A site that mixes exposed hydrocarbon with charged side chains poses a double problem: a binder must cover the nonpolar surface while compensating any polar group that it takes out of water. The ATP synthase gamma chain from Planctomycetota presented such a site, with helices bearing isoleucine and methionine beside a short loop and several lysines.

Target sequence: MGAILSVRAIKRKVRSVTNIKKITRAMQMVSAAKLKKVQVRLMELRPYSDKIREFLQGLASQVKDLHYPLFQPREQVKKIAIVTVMADKGLCGSYNSNMMRFAQKFIDEQKKPYEAVAIGKKSVEWFRKQDVKLRAEYQQLPTEIPFSQIKAMTKQLVEMFLSGEVDEVHLLFTRYVNAMTFKPGSVKFLPIEPEKAEKKLAHEYEFEPEPALILDKLIPRYVEVSFHRLLLESMSSEHAARMNAMRNATDSATDLISTLTLQYNNARQAGITRELLDIVGGAEALKG

Starting minibinder, 86 residues: MDEKRLAELKAQLKKYVKLFKILFKAFFEKGVFNPEDDDPEDILEFFFEALKELGEFNDFTKEEFKEAAQEVLEKVFDNEFDDLED

Structure prediction before any mutation:
């Protein structure tokens, strides 16, 4: 039997759910603010990253043999690095679990020994639960990641590749398709694969100093910015997912308040009716 | 954190113990809390951020809040959820 709530109990429940709604709305606002910060940073990086990419495309089309070490694929890929990006916290819908499933499938499909690099507390915990030794871990990254941290992280990945410790570096991150759609994916981060460019550049570059010297100055910045953008995209997905989860909780609380308010009004009217009947019954007894 | 400051924080926190119990139950029942991926500390930290957004606990750090709240968490999980029916 479902209990019929008293007027007093319904009133207390309405107050409780109203307080919950207030909290979930505040949680939604916190996540929305963090999403905005990340997206502003992405927009600031885009012009710079686009110009560096365009310049590298131009160089690749004008220079037949680019012998820069970060461009050179290995003849045989014996070991890879797998960098997996998850959140530091939960309550972001299926953001973390979707990446866990994607990463497991990716690892199984590679069928190669690998070094694990975990970004985010949930990523660290996921690998540790599977008894996978972490080559590196990064957690509790601020929403606005200092450039020095980006530089340190990319330096470590570059050194793993250049030293021959790994033959490829793969980044697993969650693409931000839109505010409601997030898709885990992977990118071969190293070696760098320059995009094919059309040969019809408006202006041929004169290379003074030699192309290798130009690449020494540009490639580290390209790697740093590319890594930074991918990490920020995953963070956008995280905060949007968390914002969506809190919005749904707020909407559910609103619906429940409406239902309970109707129940309160019905119970209050039933109480008034009973009081009137008691008064009439008592008056009849006195006349008797 | 000294005893006076801890006692002050615990006194303020008592006002939100019932609300936190209800929020945690609601998040679990509605699937907001995923027991395979989330832990109660995630809810507590997010609850603290939300309270600060609403103007509460501005004098305290996250670490101080978590220290004082450990007793509250133990009470929530050890003492059954009878209070949550309110």

Every structure and outcome described here came from computational prediction of the interface, and none was measured.

At the start, the binder's first helix laid Leu19, Ile22 and Phe27 along a target surface that included Ile20, Ile23 and Met27, and its second helix added Phe46, Phe47 and Ala50. Between these groups, binder Asp37, Asp38, Asp39 and Asp42 faced the target's Lys89–Leu91 loop, Ser97 and Lys122. Each design was made from, and compared with, the best one so far, called the reference.

After mutation of valine 32 to isoleucine, the binder showed a predicted gain in affinity over the starting design. In this binder loop position, valine had only grazed target Leu91, Met246 and Ala249, whereas isoleucine rested against Ala249. The extra carbon probably closed a small nonpolar gap, and the design became the reference.

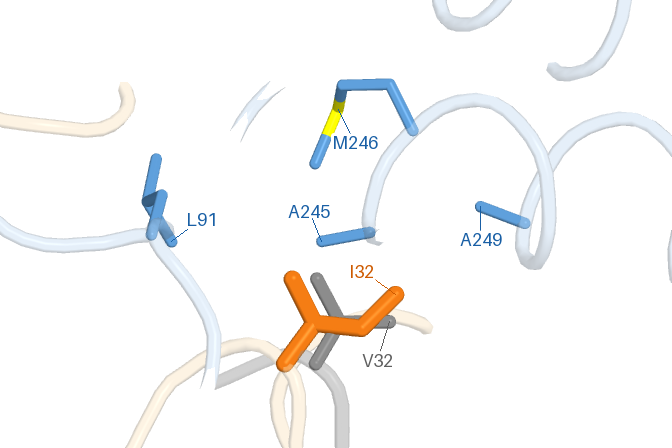
Valine 32 (gray) to isoleucine (orange), with target Leu91, Ala245, Met246 and Ala249 in blue. In every panel, a dashed line is a polar contact in that particular model; the text follows the consensus of the predictions, so the two can differ.

The design taking isoleucine 32 to tyrosine behaved in the prediction as a poorer binder. Tyrosine still touched target Ala249 and added a hydrogen bond to Ser252, but binder Asp42 lost its bond to the backbone of target Gly90. Accommodating the ring may have cost more elsewhere than it returned locally. Ile32 stayed.

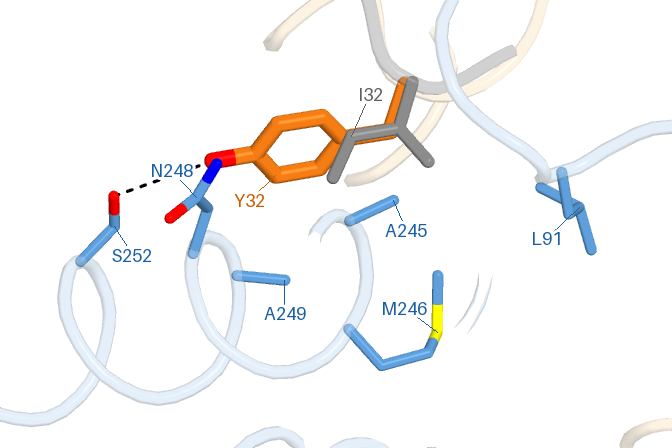
Isoleucine 32 to tyrosine, near target Asn248, Ala249 and Ser252.

When isoleucine 22 was changed to aspartate and leucine 23 to isoleucine, predicted recognition of the target improved. Both lay in the first helix. Asp22 kept the contact with target Ile20 and gained a hydrogen bond to Ser16, while binder Ile23 met target Ile20 and Ile23 as leucine had. Pairing a carboxylate with a hydroxyl was a plausible benefit, although neither mutation was tested alone. Both entered the reference.

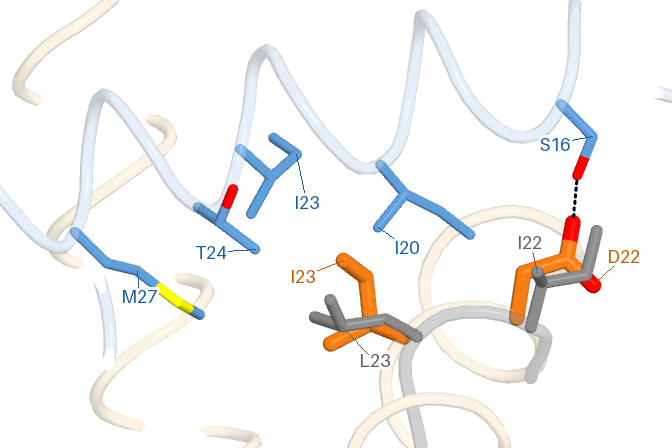
Isoleucine 22 to aspartate and leucine 23 to isoleucine, opposite target Ser16, Ile20 and Ile23.

Mutating alanine 50 to glycine and valine 76 to alanine brought a large loss in computed affinity. Ala50 had sat against target Ala26 and Met27, which glycine scarcely reached; position 76, in the third helix, had no lasting target contact in either form. Glycine removed a packing methyl and may have loosened the second helix, but an effect of Ala76 on the fold could not be excluded. Neither was kept.

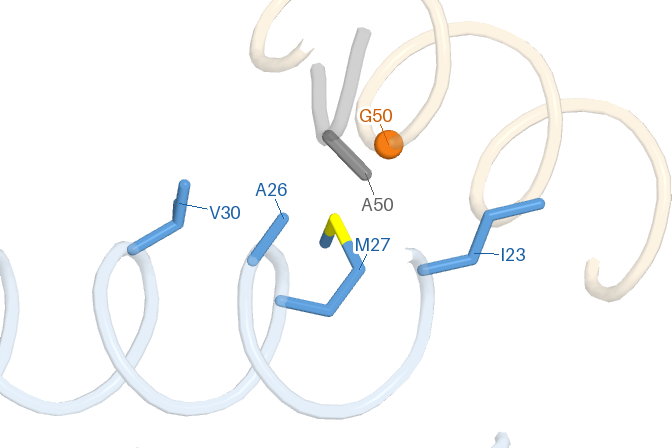
Alanine 50 to glycine, with target Ile23, Ala26, Met27 and Val30.

The variant with glutamate 45 changed to glutamine was modelled as a weaker binder. From the second helix, glutamate had formed a salt bridge with target Lys89, which the neutral amide only brushed. Since the two side chains are nearly equal in size, charge was the likely difference, and Glu45 remained.

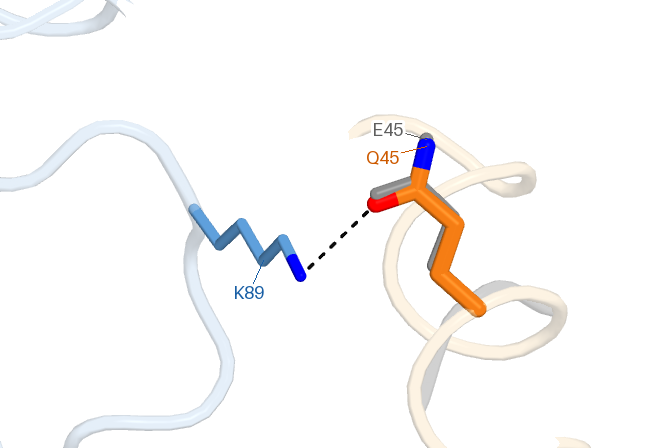
Glutamate 45 to glutamine, beside target Lys89.

With phenylalanine 47 changed to tryptophan and alanine 50 to methionine, predicted recognition deteriorated sharply. The binder shifted on the target: Trp47 lost the contact with target Ile23, and Met50 met Ile20 and Ile23 instead of Ala26 and Met27. This face of the second helix apparently lacked room for the combined bulk, and the reference stood.

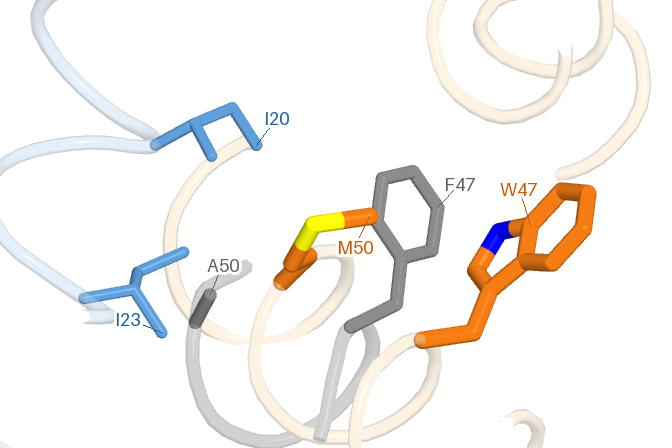
Phenylalanine 47 to tryptophan and alanine 50 to methionine, with target Ile20 and Ile23 and the old binder superposed on the new pose.

After mutation of alanine 26 to leucine and phenylalanine 46 to histidine, computed affinity rose above that of the reference. Leu26, in the first helix, only skimmed the target, as alanine had. His46 gave up phenylalanine's contacts with target Val30 and Met246, retained Met27, Leu91 and Arg242, and reached Lys89. It also formed hydrogen bonds to Arg242 and the Gly90 backbone. An imidazole, both flat and polar, seemed suited to this boundary between hydrocarbon and charge. The two mutations were carried forward together, with their contributions unseparated.

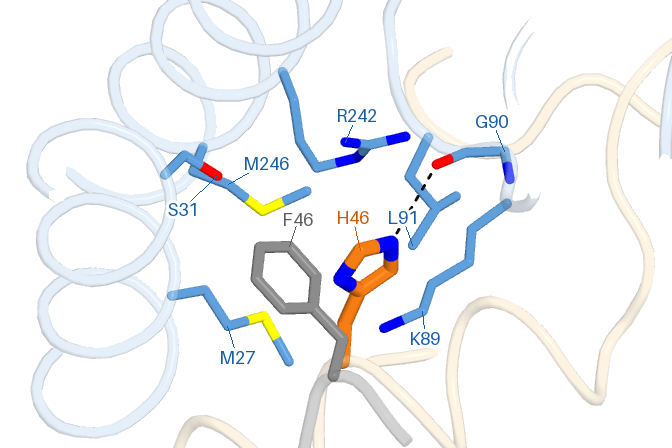
Phenylalanine 46 to histidine, among target Met27, Lys89, Gly90, Leu91 and Arg242.

The design taking aspartate 42 to glutamate and leucine 84 to glycine was predicted to be a compromised binder. In the second helix, the longer Glu42 kept the salt bridge to target Lys122 and added one to Lys121, but lost the Gly90 backbone bond and approached the like charge of Glu125. Binder Asp39 also lost its bridge to Lys122. Position 84, in the third helix, made no stable target contact before or after. Placement of the carboxylate may have mattered more than an extra ion pair, and the design was dropped.

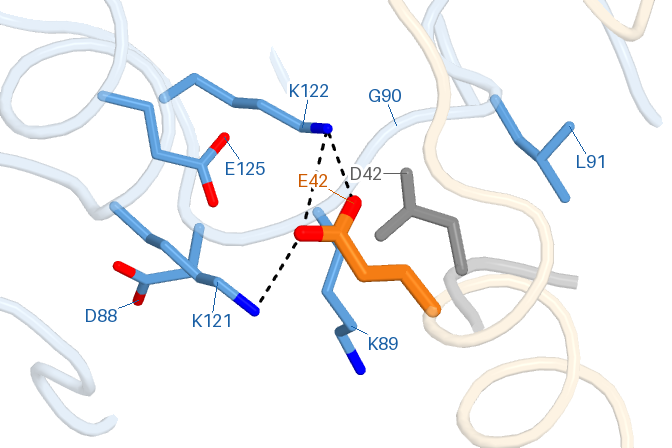
Aspartate 42 to glutamate, with target Lys89, Gly90, Lys121, Lys122 and Glu125.

On changing phenylalanine 27 to glutamine and aspartate 38 to tryptophan, modelled recognition fell steeply. Phe27 had spanned target Thr24, Met27, Leu91, Met246 and Ala249, and Asp38, in the binder loop, had hydrogen-bonded to the Leu91 backbone. The binder moved, leaving Gln27 bonded to target Ser252 and Trp38 without a steady partner. Losing either anchor could have been responsible, and both original residues stayed.

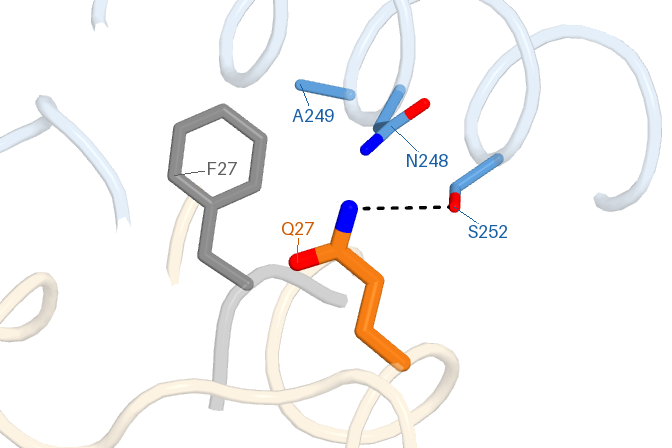
Phenylalanine 27 to glutamine, with target Asn248, Ala249 and Ser252 and the old binder superposed on the new pose.

After mutation of aspartate 38 to leucine and glutamate 45 to tyrosine, the binder showed a large predicted loss in affinity. The leucine side chain could not hydrogen-bond to the backbone of target Leu91, and tyrosine lay against Lys89 without a salt bridge. Binder Phe27 also parted from target Met27 and Met246. Uncharged bulk appeared a poor substitute for these carboxylates, and neither change was retained.

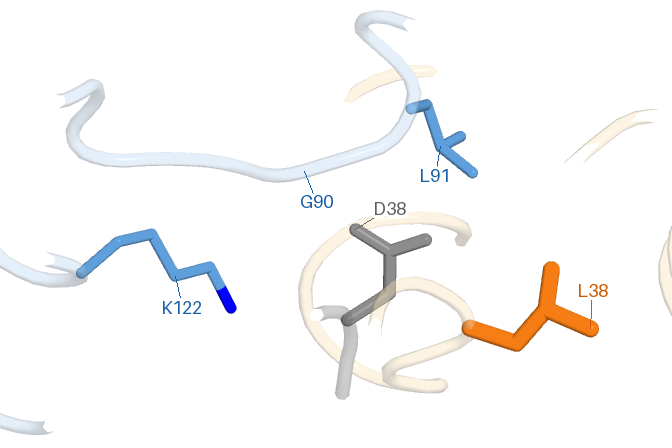
Aspartate 38 to leucine, near target Gly90, Leu91 and Lys122.

The variant taking lysine 18 to tyrosine and aspartate 37 to proline behaved as a much weaker binder in the calculation. Lys18, in the first helix, had hardly touched target Ser16, whereas Asp37 had hydrogen-bonded to Ser97 and, through its backbone, to Lys122. Neither replacement held a target contact. Proline was the likelier cause, since it removed a carboxylate and restricted the loop backbone. The reference was unchanged.

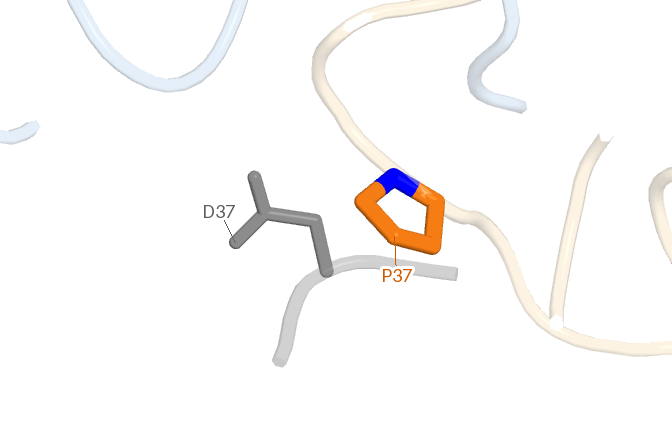
Aspartate 37 to proline, with the old binder superposed on the new pose and no target residue near enough to draw.

When phenylalanine 33 was changed to histidine and leucine 51 to glycine, predicted recognition worsened greatly. The loop residue Phe33 had leaned on target Leu91, and Leu51, in the second helix, had lightly touched target Ile23; both contacts vanished. These modest losses did not readily explain so large an effect, which may have involved the binder's own packing. Both mutations were discarded.

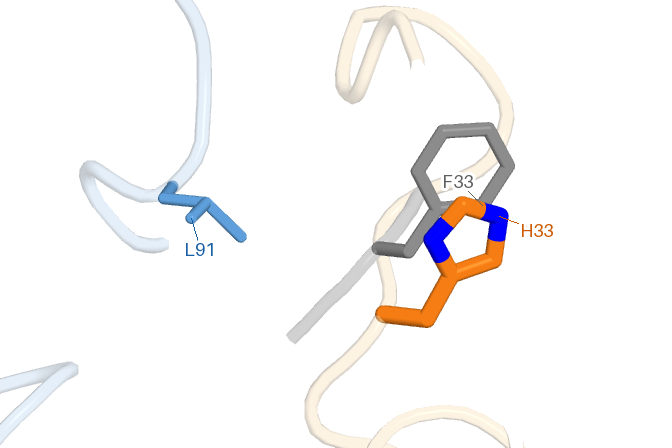
Phenylalanine 33 to histidine, beside target Leu91.

Mutating aspartate 42 to glutamate and histidine 46 to glutamate left computed affinity far below that of the reference. The new carboxylates paired with target Lys89, Lys121 and Lys122, but the hydrogen bonds to Gly90 and Arg242 disappeared, along with histidine's cover of Met27 and Leu91. Added charge seemingly could not replace that close fit, and the design was set aside.

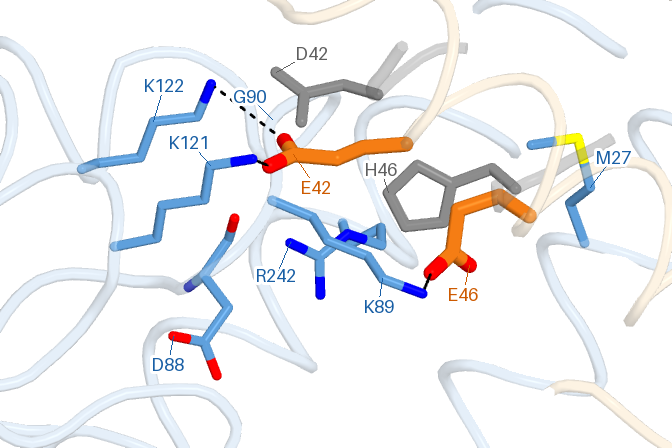
Aspartate 42 and histidine 46 to glutamate, with target Met27, Lys89, Gly90, Lys121, Lys122 and Arg242.

The design taking isoleucine 32 to tyrosine and histidine 46 to isoleucine was modelled as an inferior binder. Tyr32 added hydrogen bonds to target Ser252 and the Asn248 backbone. Ile46 still covered target Met27 and Leu91 but offered no bond to Gly90 or Arg242. Because Tyr32 had already been unfavorable alone, the share due to Ile46 was uncertain. Neither was adopted.

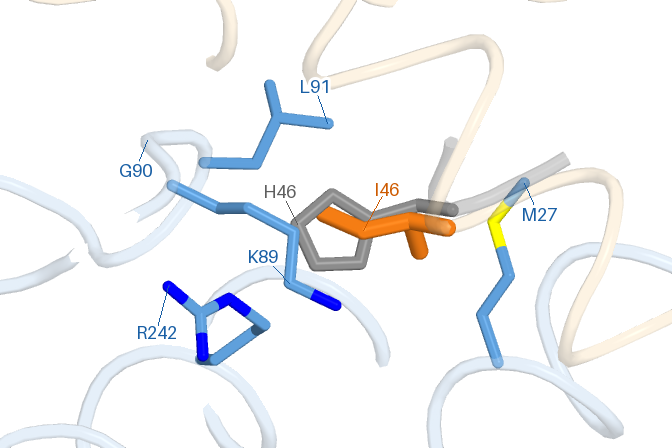
Histidine 46 to isoleucine, among target Met27, Lys89, Gly90, Leu91 and Arg242.

The best design overall therefore carried Asp22, Ile23, Leu26, Ile32 and His46. Its interface was modelled with confidence, and it was predicted to bind far better than the starting design.

Final sequence: MDEKRLAELKAQLKKYVKLFKDIFKLFFEKGIFNPEDDDPEDILEHFFEALKELGEFNDFTKEEFKEAAQEVLEKVFDNEFDDLED

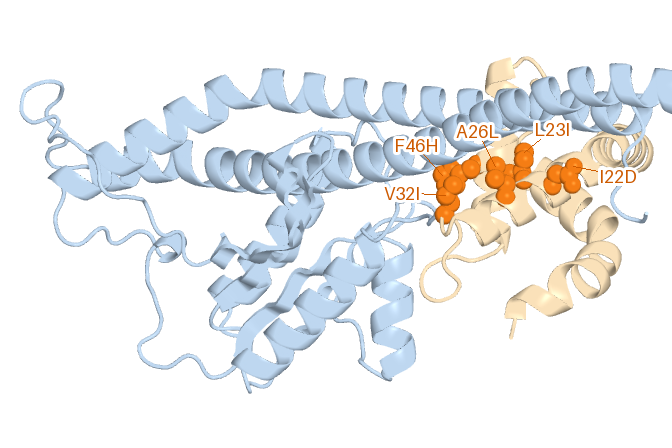
The final complex, with the target pale blue, the binder pale orange and the side chains that differ from the start as orange spheres.

Against the target's helices, the predictions favored a closely sized nonpolar face: binder Leu19, Ile23, Phe27 and Phe47, a small Ala50, and isoleucine rather than valine or tyrosine at position 32, with Asp22 supplying a hydrogen bond at the edge. Around the target's loop and lysines, they favored short carboxylates at binder positions 37, 38 and 42, a negative charge at 45, and a ring able to form hydrogen bonds at 46. They disfavored, mostly on the evidence of paired mutations, glycine in the second helix, added bulk at 47 and 50, proline at 37, polar replacements for Phe27 or Phe33, and extra salt bridges gained at the expense of hydrogen bonds to the backbone of the target's loop.